The target is Cystatin-A-like, from Cyprinidae.

Target sequence: MSNFGGWSDIKLFNPEVKRICFEVRPEIEKKIGTDFKIFIPVVYSSQLVAGKNYMFKVLVNVDGDGVCVHALIFQALPCDGGELIVTEIQYPKSVDDPLIPPEHLQK

Starting binder sequence: DEETYEEAMENMRETIMEFVEKMRELRREEGEEEEEGVFTEEEQRRMKRILRRAFPDFGDELEEILEEIFA

Modelled complex:
Amino acid sequence: MSNFGGWSDIKLFNPEVKRICFEVRPEIEKKIGTDFKIFIPVVYSSQLVAGKNYMFKVLVNVDGDGVCVHALIFQALPCDGGELIVTEIQYPKSVDDPLIPPEHLQK
Amino acid sequence: DEETYEEAMENMRETIMEFVEKMRELRREEGEEEEEGVFTEEEQRRMKRILRRAFPDFGDELEEILEEIFA
Repeated sequence: MSNFGGWSDIKLFNPEVKRICFEVRPEIEKKIGTDFKIFIPVVYSSQLVAGKNYMFKVLVNVDGDGVCVHALIFQALPCDGGELIVTEIQYPKSVDDPLIPPEHLQK
Repeated sequence: DEETYEEAMENMRETIMEFVEKMRELRREEGEEEEEGVFTEEEQRRMKRILRRAFPDFGDELEEILEEIFA
């Protein structure tokens, strides 16, 4: 997996990142307008900024070959309050669509 | 920070077990009469297909876990 402008290689979720992903689940569902029956964090990439960006792949539907959300999350620095903001959503995505961060964050 | 191989494998195993458990929950919500915890061969193949597509960068790790869970 090639890196995009300071983004990490694709990583498996661990308990800490999984907690972040579930914390933003309600906002993701609200922005899409759907209450998902399943919500399974699959893989992610992250980018250090003044804070941290995350790009999450989340499996949200298992009909057919599966459907995912790709969600971009900004986490503010602790000194700025540590707020989590959903900044972009790509939905629907197929399970095998690669995680590609927005072009404006690839520098 | 760097994850050990064992930590990565355990994290992936947990994700897959959550997926399997959610598949069981969806079956129960549809009101189907099936033995608890038993998936047909067709259902197993479909779950494996989804997982293989979801983890293309971790194929060897995934196959090891699939053997544990679906053996």

All structures and binding outcomes here are predicted by computation, not measured.

Problem: With the starting binder as the reference, what does the loop substitution Glu3→Gln do?

Solution: The calculation shows no real preference, so the reference stays. Glu3 only grazes target Asn14, whereas Gln3 hydrogen-bonds to the backbone of target Leu12. That bond alone appears to add little.

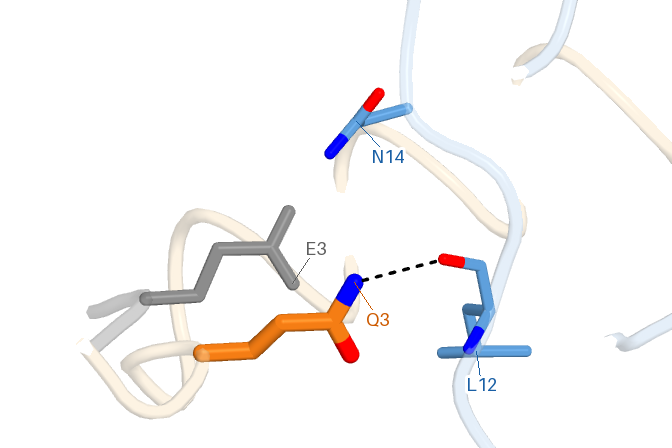
Glu3→Gln near target Leu12 and Asn14, with the old side chain gray, the new one orange and target residues blue. Here and below, any dashes link polar atoms that lie close in one sampled model; the discussion ignores those that don't recur across predictions.

Problem: How does Glu18→Leu/Arg53→Lys/Phe55→Tyr/Asp57→Gly fare?

Solution: By the model, it is about as likely to bind, and nothing is kept. Binder positions 18 and 53 lose salt bridges to target Lys18 and Asp65, while Tyr55 covers target Leu12, Val42 and Val43 as phenylalanine does. New hydrogen bonds from binder Asn11 may offset the losses.

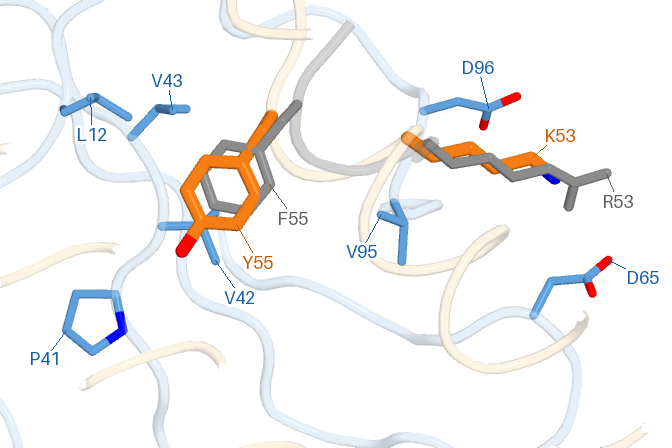
Phe55→Tyr/Arg53→Lys with target Leu12, Val42, Val43, Asp65 and Asp96.

Problem: What follows from Met12→Arg/Leu26→Gln/Ile50→Val/Ala54→Pro?

Solution: The calculation strongly disfavors this design. It cannot be placed reliably on the target, so its contacts are unknown. In the reference, Met12 lies against target Leu12, and Leu26 against target Lys37 and Ile38. Polar replacements may spoil that packing, and proline may disrupt the binder's second helix.

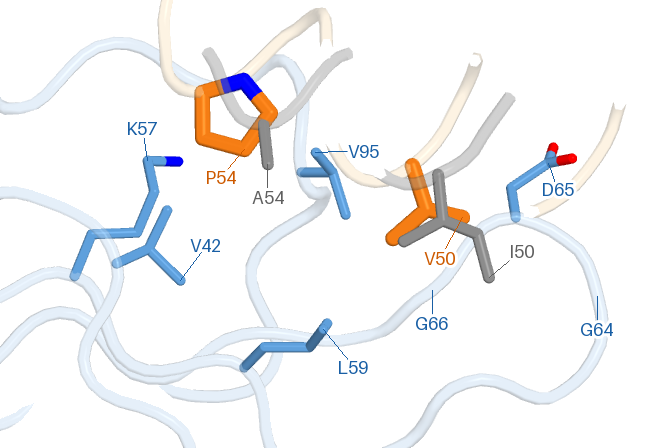
Ile50→Val/Ala54→Pro with target Val42, Leu59, Asp65 and Val95.

Problem: How does Glu3→Tyr/Leu26→Ile/Arg53→Lys/Asp57→Glu compare with the reference?

Solution: The model rates them alike, and the reference stands. Tyr3 hydrogen-bonds to target Asn14, Glu57 meets target Ile10, and Ile26 keeps target Ile38 but leaves Lys37. Lys53 preserves the positive charge and the salt bridge to target Asp65.

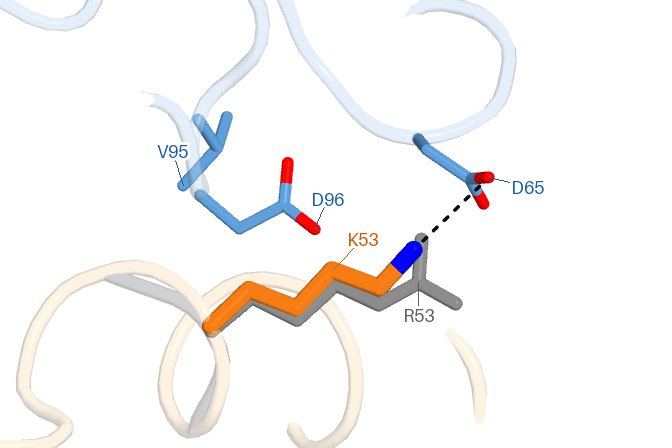
Arg53→Lys with target Asp65, Val95 and Asp96.

Problem: What is the effect of Met12→Tyr/Leu26→Val/Arg49→Tyr/Ile50→Glu?

Solution: Binding becomes far less likely, by the model. Tyr49 forfeits the salt bridge to target Asp65, and Glu50 puts a negative charge beside that same aspartate, which probably repels it. The binder shifts, and Val26 loses contact. Tyr12 gains backbone hydrogen bonds to target Phe13 and Val42, apparently without compensating.

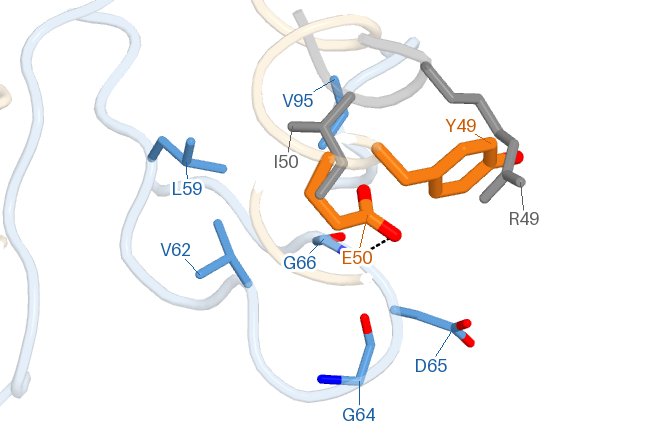
Ile50→Glu/Arg49→Tyr with target Val62, Asp65 and Gly66.

Problem: What does Lys22→Gln do in the binder's first helix?

Solution: It is favored by the calculation, and this design becomes the reference. Lysine rests on target Ile38 and Ile40; glutamine keeps the Ile40 contact and hydrogen-bonds to the backbone of target Phe39. A neutral amide plausibly suits exposed backbone among hydrophobic side chains better than a charge does. Binder Ile50 also settles against target Leu59, Val62 and Gly66.

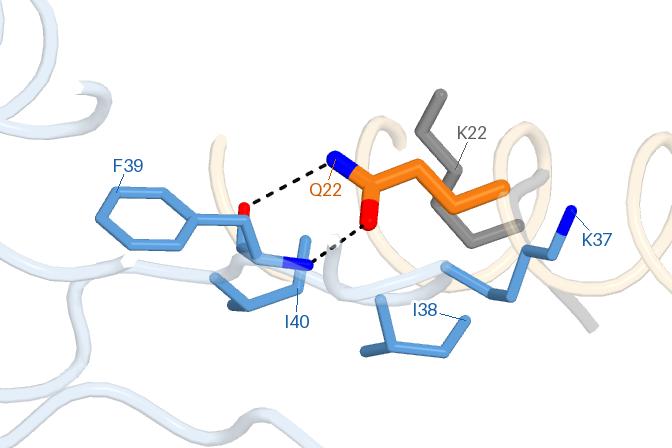
Lys22→Gln with target Ile38, Phe39 and Ile40.

Problem: With Gln22 in place, what does Asn11→Leu do?

Solution: Predicted binding is essentially unchanged, so Asn11 stays. Leucine extends this first-helix contact from target Asn14 to Leu12 and Phe13, but binder Met12 loses target Leu12, perhaps an even trade.

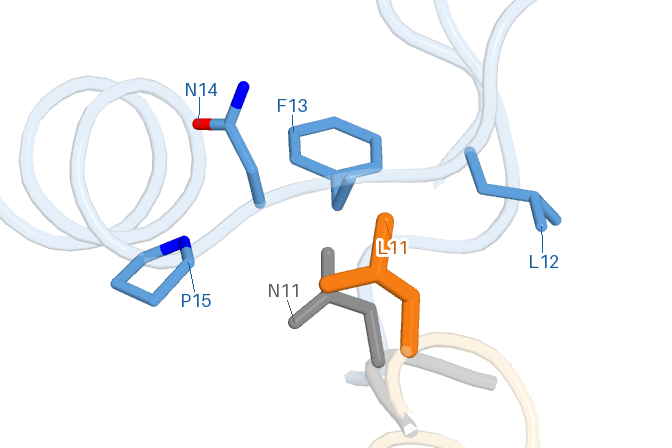
Asn11→Leu with target Leu12, Phe13 and Asn14.

Problem: How does Asn11→Gln/Gln22→Glu/Arg53→Asp/Ala54→Val fare?

Solution: It is heavily disfavored by the calculation. Arg53 in the reference touches target Asp65 and forms a salt bridge with target Asp96; aspartate loses both and brings negative charge to an acidic patch. Glu22 retains the bond to target Phe39, and Gln11 and Val54 add packing, so the charge reversal is the likeliest cause, though it is not isolated.

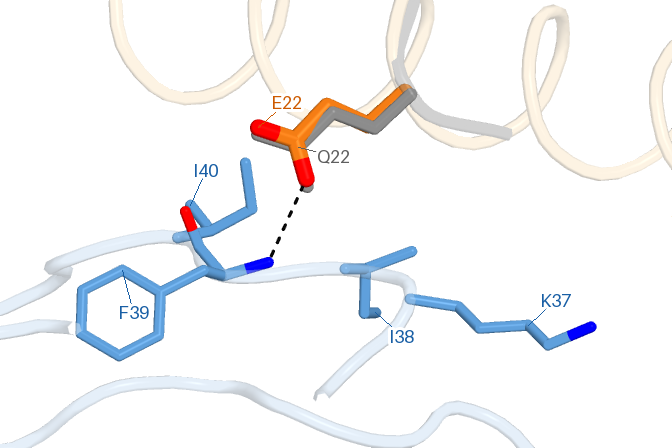
Gln22→Glu with target Ile38, Phe39 and Ile40.

Problem: What comes of Glu14→Leu/Phe19→Ala/Glu29→Arg/Ala54→Leu?

Solution: The model finds this design less likely to bind. Phe19 spans target Ile40, Leu59 and Val62, while alanine reaches only Ile40. Arg29 also gives up a salt bridge to target Lys37, although binder Glu30 takes it over. Losing the ring may outweigh the new packing of Leu54 against target Val42 and Val95.

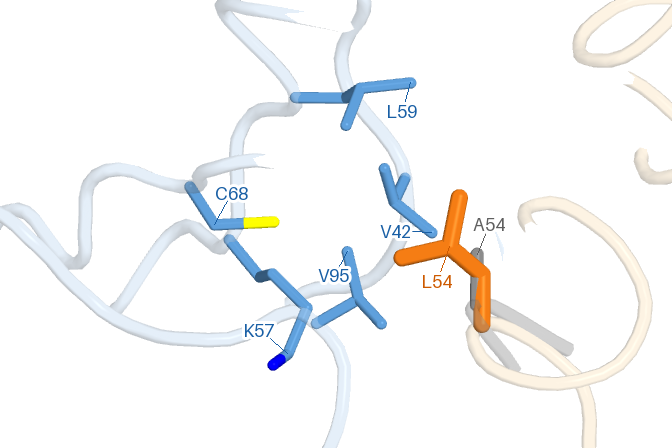
Ala54→Leu with target Val42, Leu59 and Val95.

Problem: Does Arg49→Lys in the second helix make a difference?

Solution: Hardly any, by the calculation, and Arg49 stays. Both side chains form a salt bridge with target Asp65, suggesting that either positive group serves.

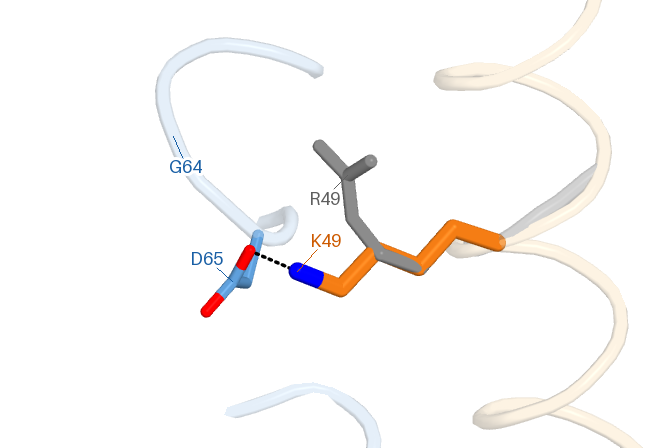
Arg49→Lys with target Gly64 and Asp65.

Problem: How does Met9→Lys/Glu18→Asp/Gln44→Lys/Arg46→His compare?

Solution: It is level with the reference in the model and is not adopted. Asp18 keeps the salt bridge to target Lys18, and His46 keeps the hydrogen bond to the backbone of target Val62 while adding contact with Gly64. Neither new lysine engages the target consistently.

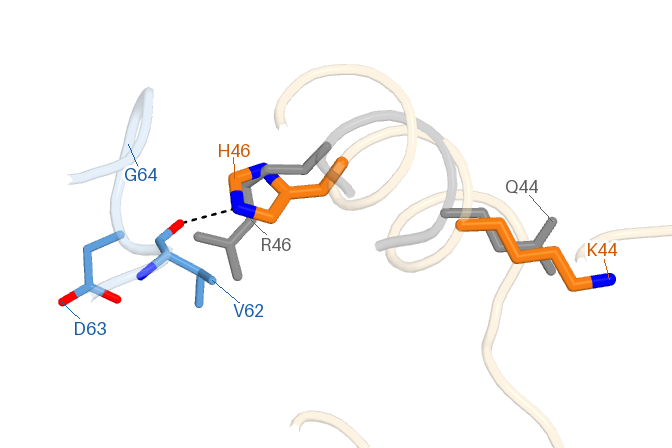
Arg46→His/Gln44→Lys with target Val62, Asp63 and Gly64.

Problem: What does Met17→Arg do in the first helix?

Solution: The calculation is indifferent, leaving the reference unchanged. Neither side chain makes lasting contact with the target, which probably explains the tolerance.

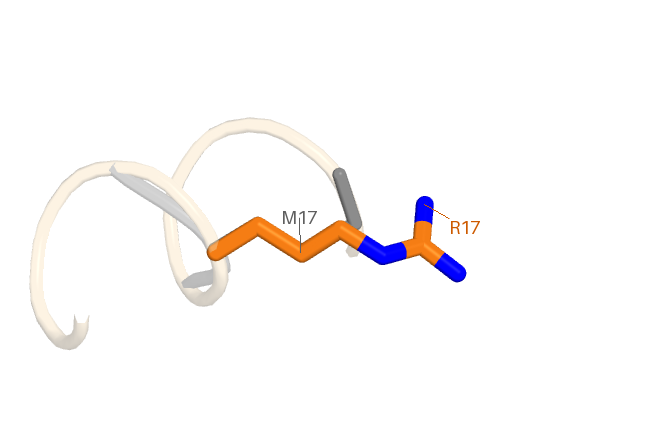
Met17→Arg, with no target residue close enough to draw.

Problem: What follows from Gln22→Leu/Met23→Ile/Arg46→Lys/Ile50→Thr?

Solution: By the model, this design is much less likely to bind. Leu22 and Lys46 lose the hydrogen bonds to the target backbone at Phe39 and Val62. The smaller, polar Thr50 abandons target Leu59, Val62, Asp65 and Gly66, although Ile23 still meets target Val62. Any of these losses could contribute.

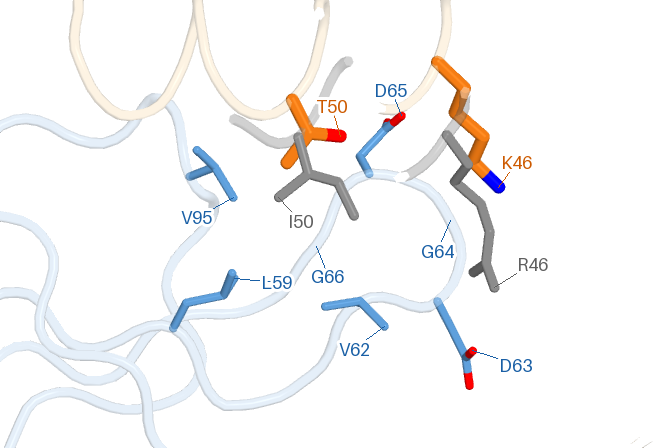
Ile50→Thr/Arg46→Lys with target Leu59, Val62, Gly64 and Asp65.

Problem: How does Asn11→Leu/Glu18→Asp/Arg46→His/Ala54→Leu fare?

Solution: The calculation neither favors nor disfavors it, and the reference holds. Leu11 adds packing against target Leu12 and Phe13, and Leu54 against target Val42 and Val95. Possibly cancelling this, binder Met12, Leu26 and Glu29 lose their interactions with target Leu12, Ile38 and Lys37, respectively.

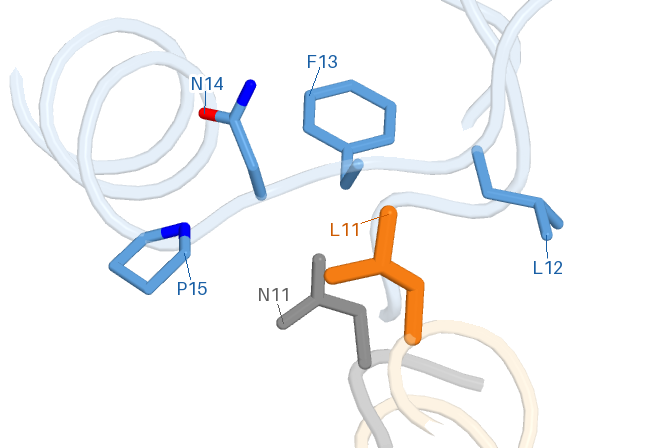
Asn11→Leu with target Leu12, Phe13 and Asn14.

Problem: What is the effect of Glu3→Gln/Asn11→Leu/Ala54→Leu/Asp57→Arg?

Solution: The model makes binding more likely, and all four substitutions enter the reference. Gln3, unlike the glutamate it replaces, lies against target Lys11 and Leu12 and hydrogen-bonds to the latter's backbone. Binder Leu11 and Ala8 also close around that leucine, while Arg57 only brushes it. Leu54 meets target Val42 and Val95. Since Gln3 and Leu11 each change little alone, they may work together here.

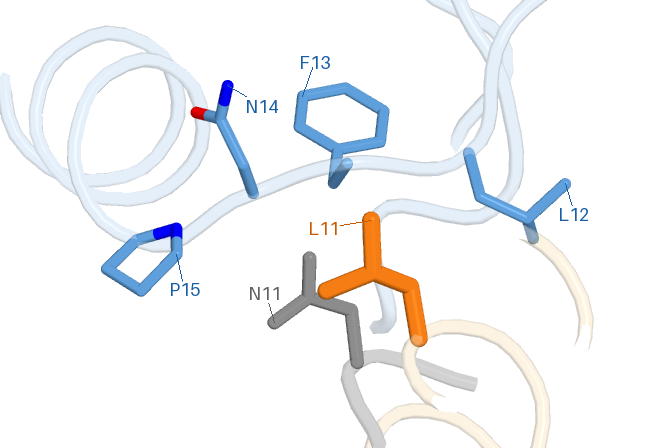
Asn11→Leu with target Leu12, Phe13 and Asn14.

Problem: What does Leu11→Asn do to this reference?

Solution: The reversal is disfavored by the calculation, so Leu11 stays. Asparagine still touches target Phe13 and Asn14, but both it and binder Ala8 lose target Leu12. Leucine thus helps in this setting despite being neutral earlier, perhaps because it now completes a cluster without displacing binder Met12.

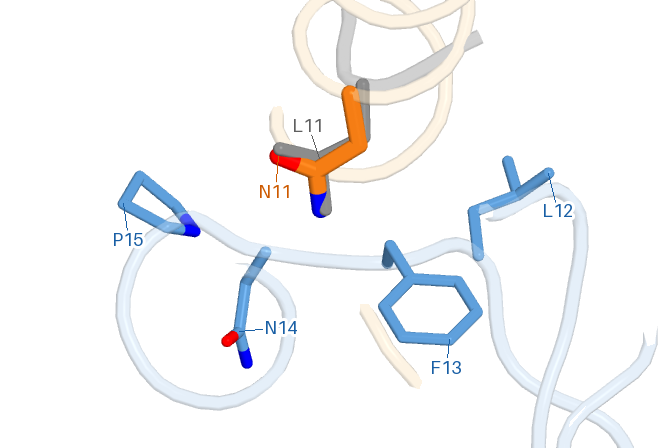
Leu11→Asn with target Leu12, Phe13 and Asn14.

Problem: How does Ala8→Arg/Met12→Leu/Arg46→His/Leu54→Ala compare?

Solution: The model sees about the same chance of binding, and nothing is carried forward. Binder positions 8 and 12 both still contact target Leu12. Ala54 only skims target Val42 and Val95, while His46 restores a backbone hydrogen bond to target Val62. Leu54 seems dispensable, at least in this combination.

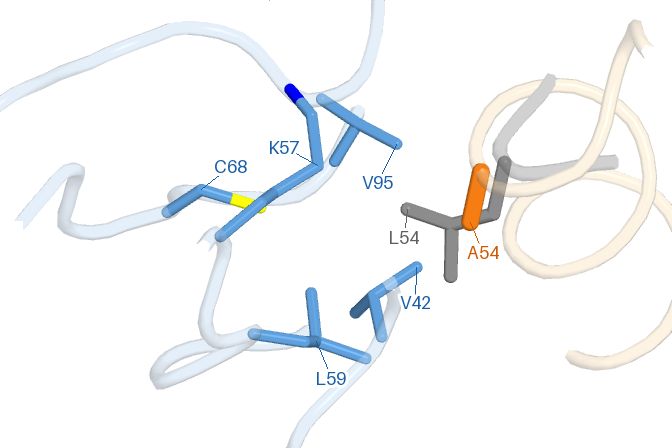
Leu54→Ala with target Val42, Leu59 and Val95.

The best design carries Glu3→Gln/Asn11→Leu/Lys22→Gln/Ala54→Leu/Asp57→Arg. The calculation strongly favors it over the start and predicts its interface with confidence.

Final binder sequence: DEQTYEEAMELMRETIMEFVEQMRELRREEGEEEEEGVFTEEEQRRMKRILRRLFPRFGDELEEILEEIFA

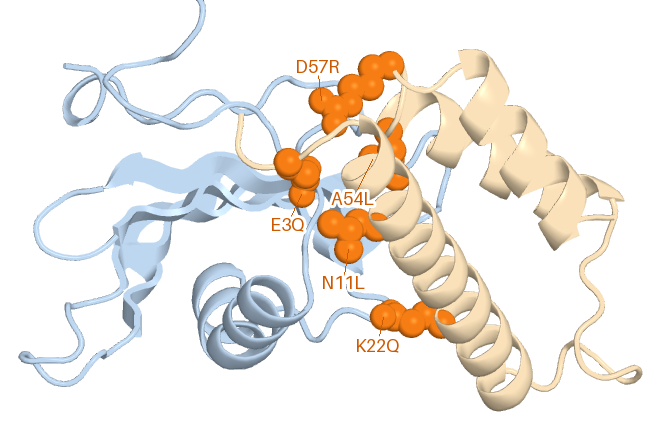
The final complex, with the target pale blue, the binder pale orange and side chains that differ from the start as orange spheres.

The predictions favor a binder that surrounds target Leu12 with nonpolar side chains, here Ala8, Leu11, Met12, Phe55 and Phe58, with Gln3 bonding to the target backbone alongside. They favor large hydrophobic residues, binder Phe19 and Ile50, over the patch formed by target Ile40, Leu59 and Val62, and a neutral amide at binder position 22 to reach the backbone of target Phe39. Binder positions 49 and 53 appear best kept positive, facing target Asp65 and Asp96. Gln22 and, in its final setting, Leu11 have the firmest support, because single substitutions test them.

The predictions argue against acidic residues at binder positions 50 and 53, shrinking Phe19 or Ile50, and proline in the second helix, although each warning comes from designs with several substitutions at once.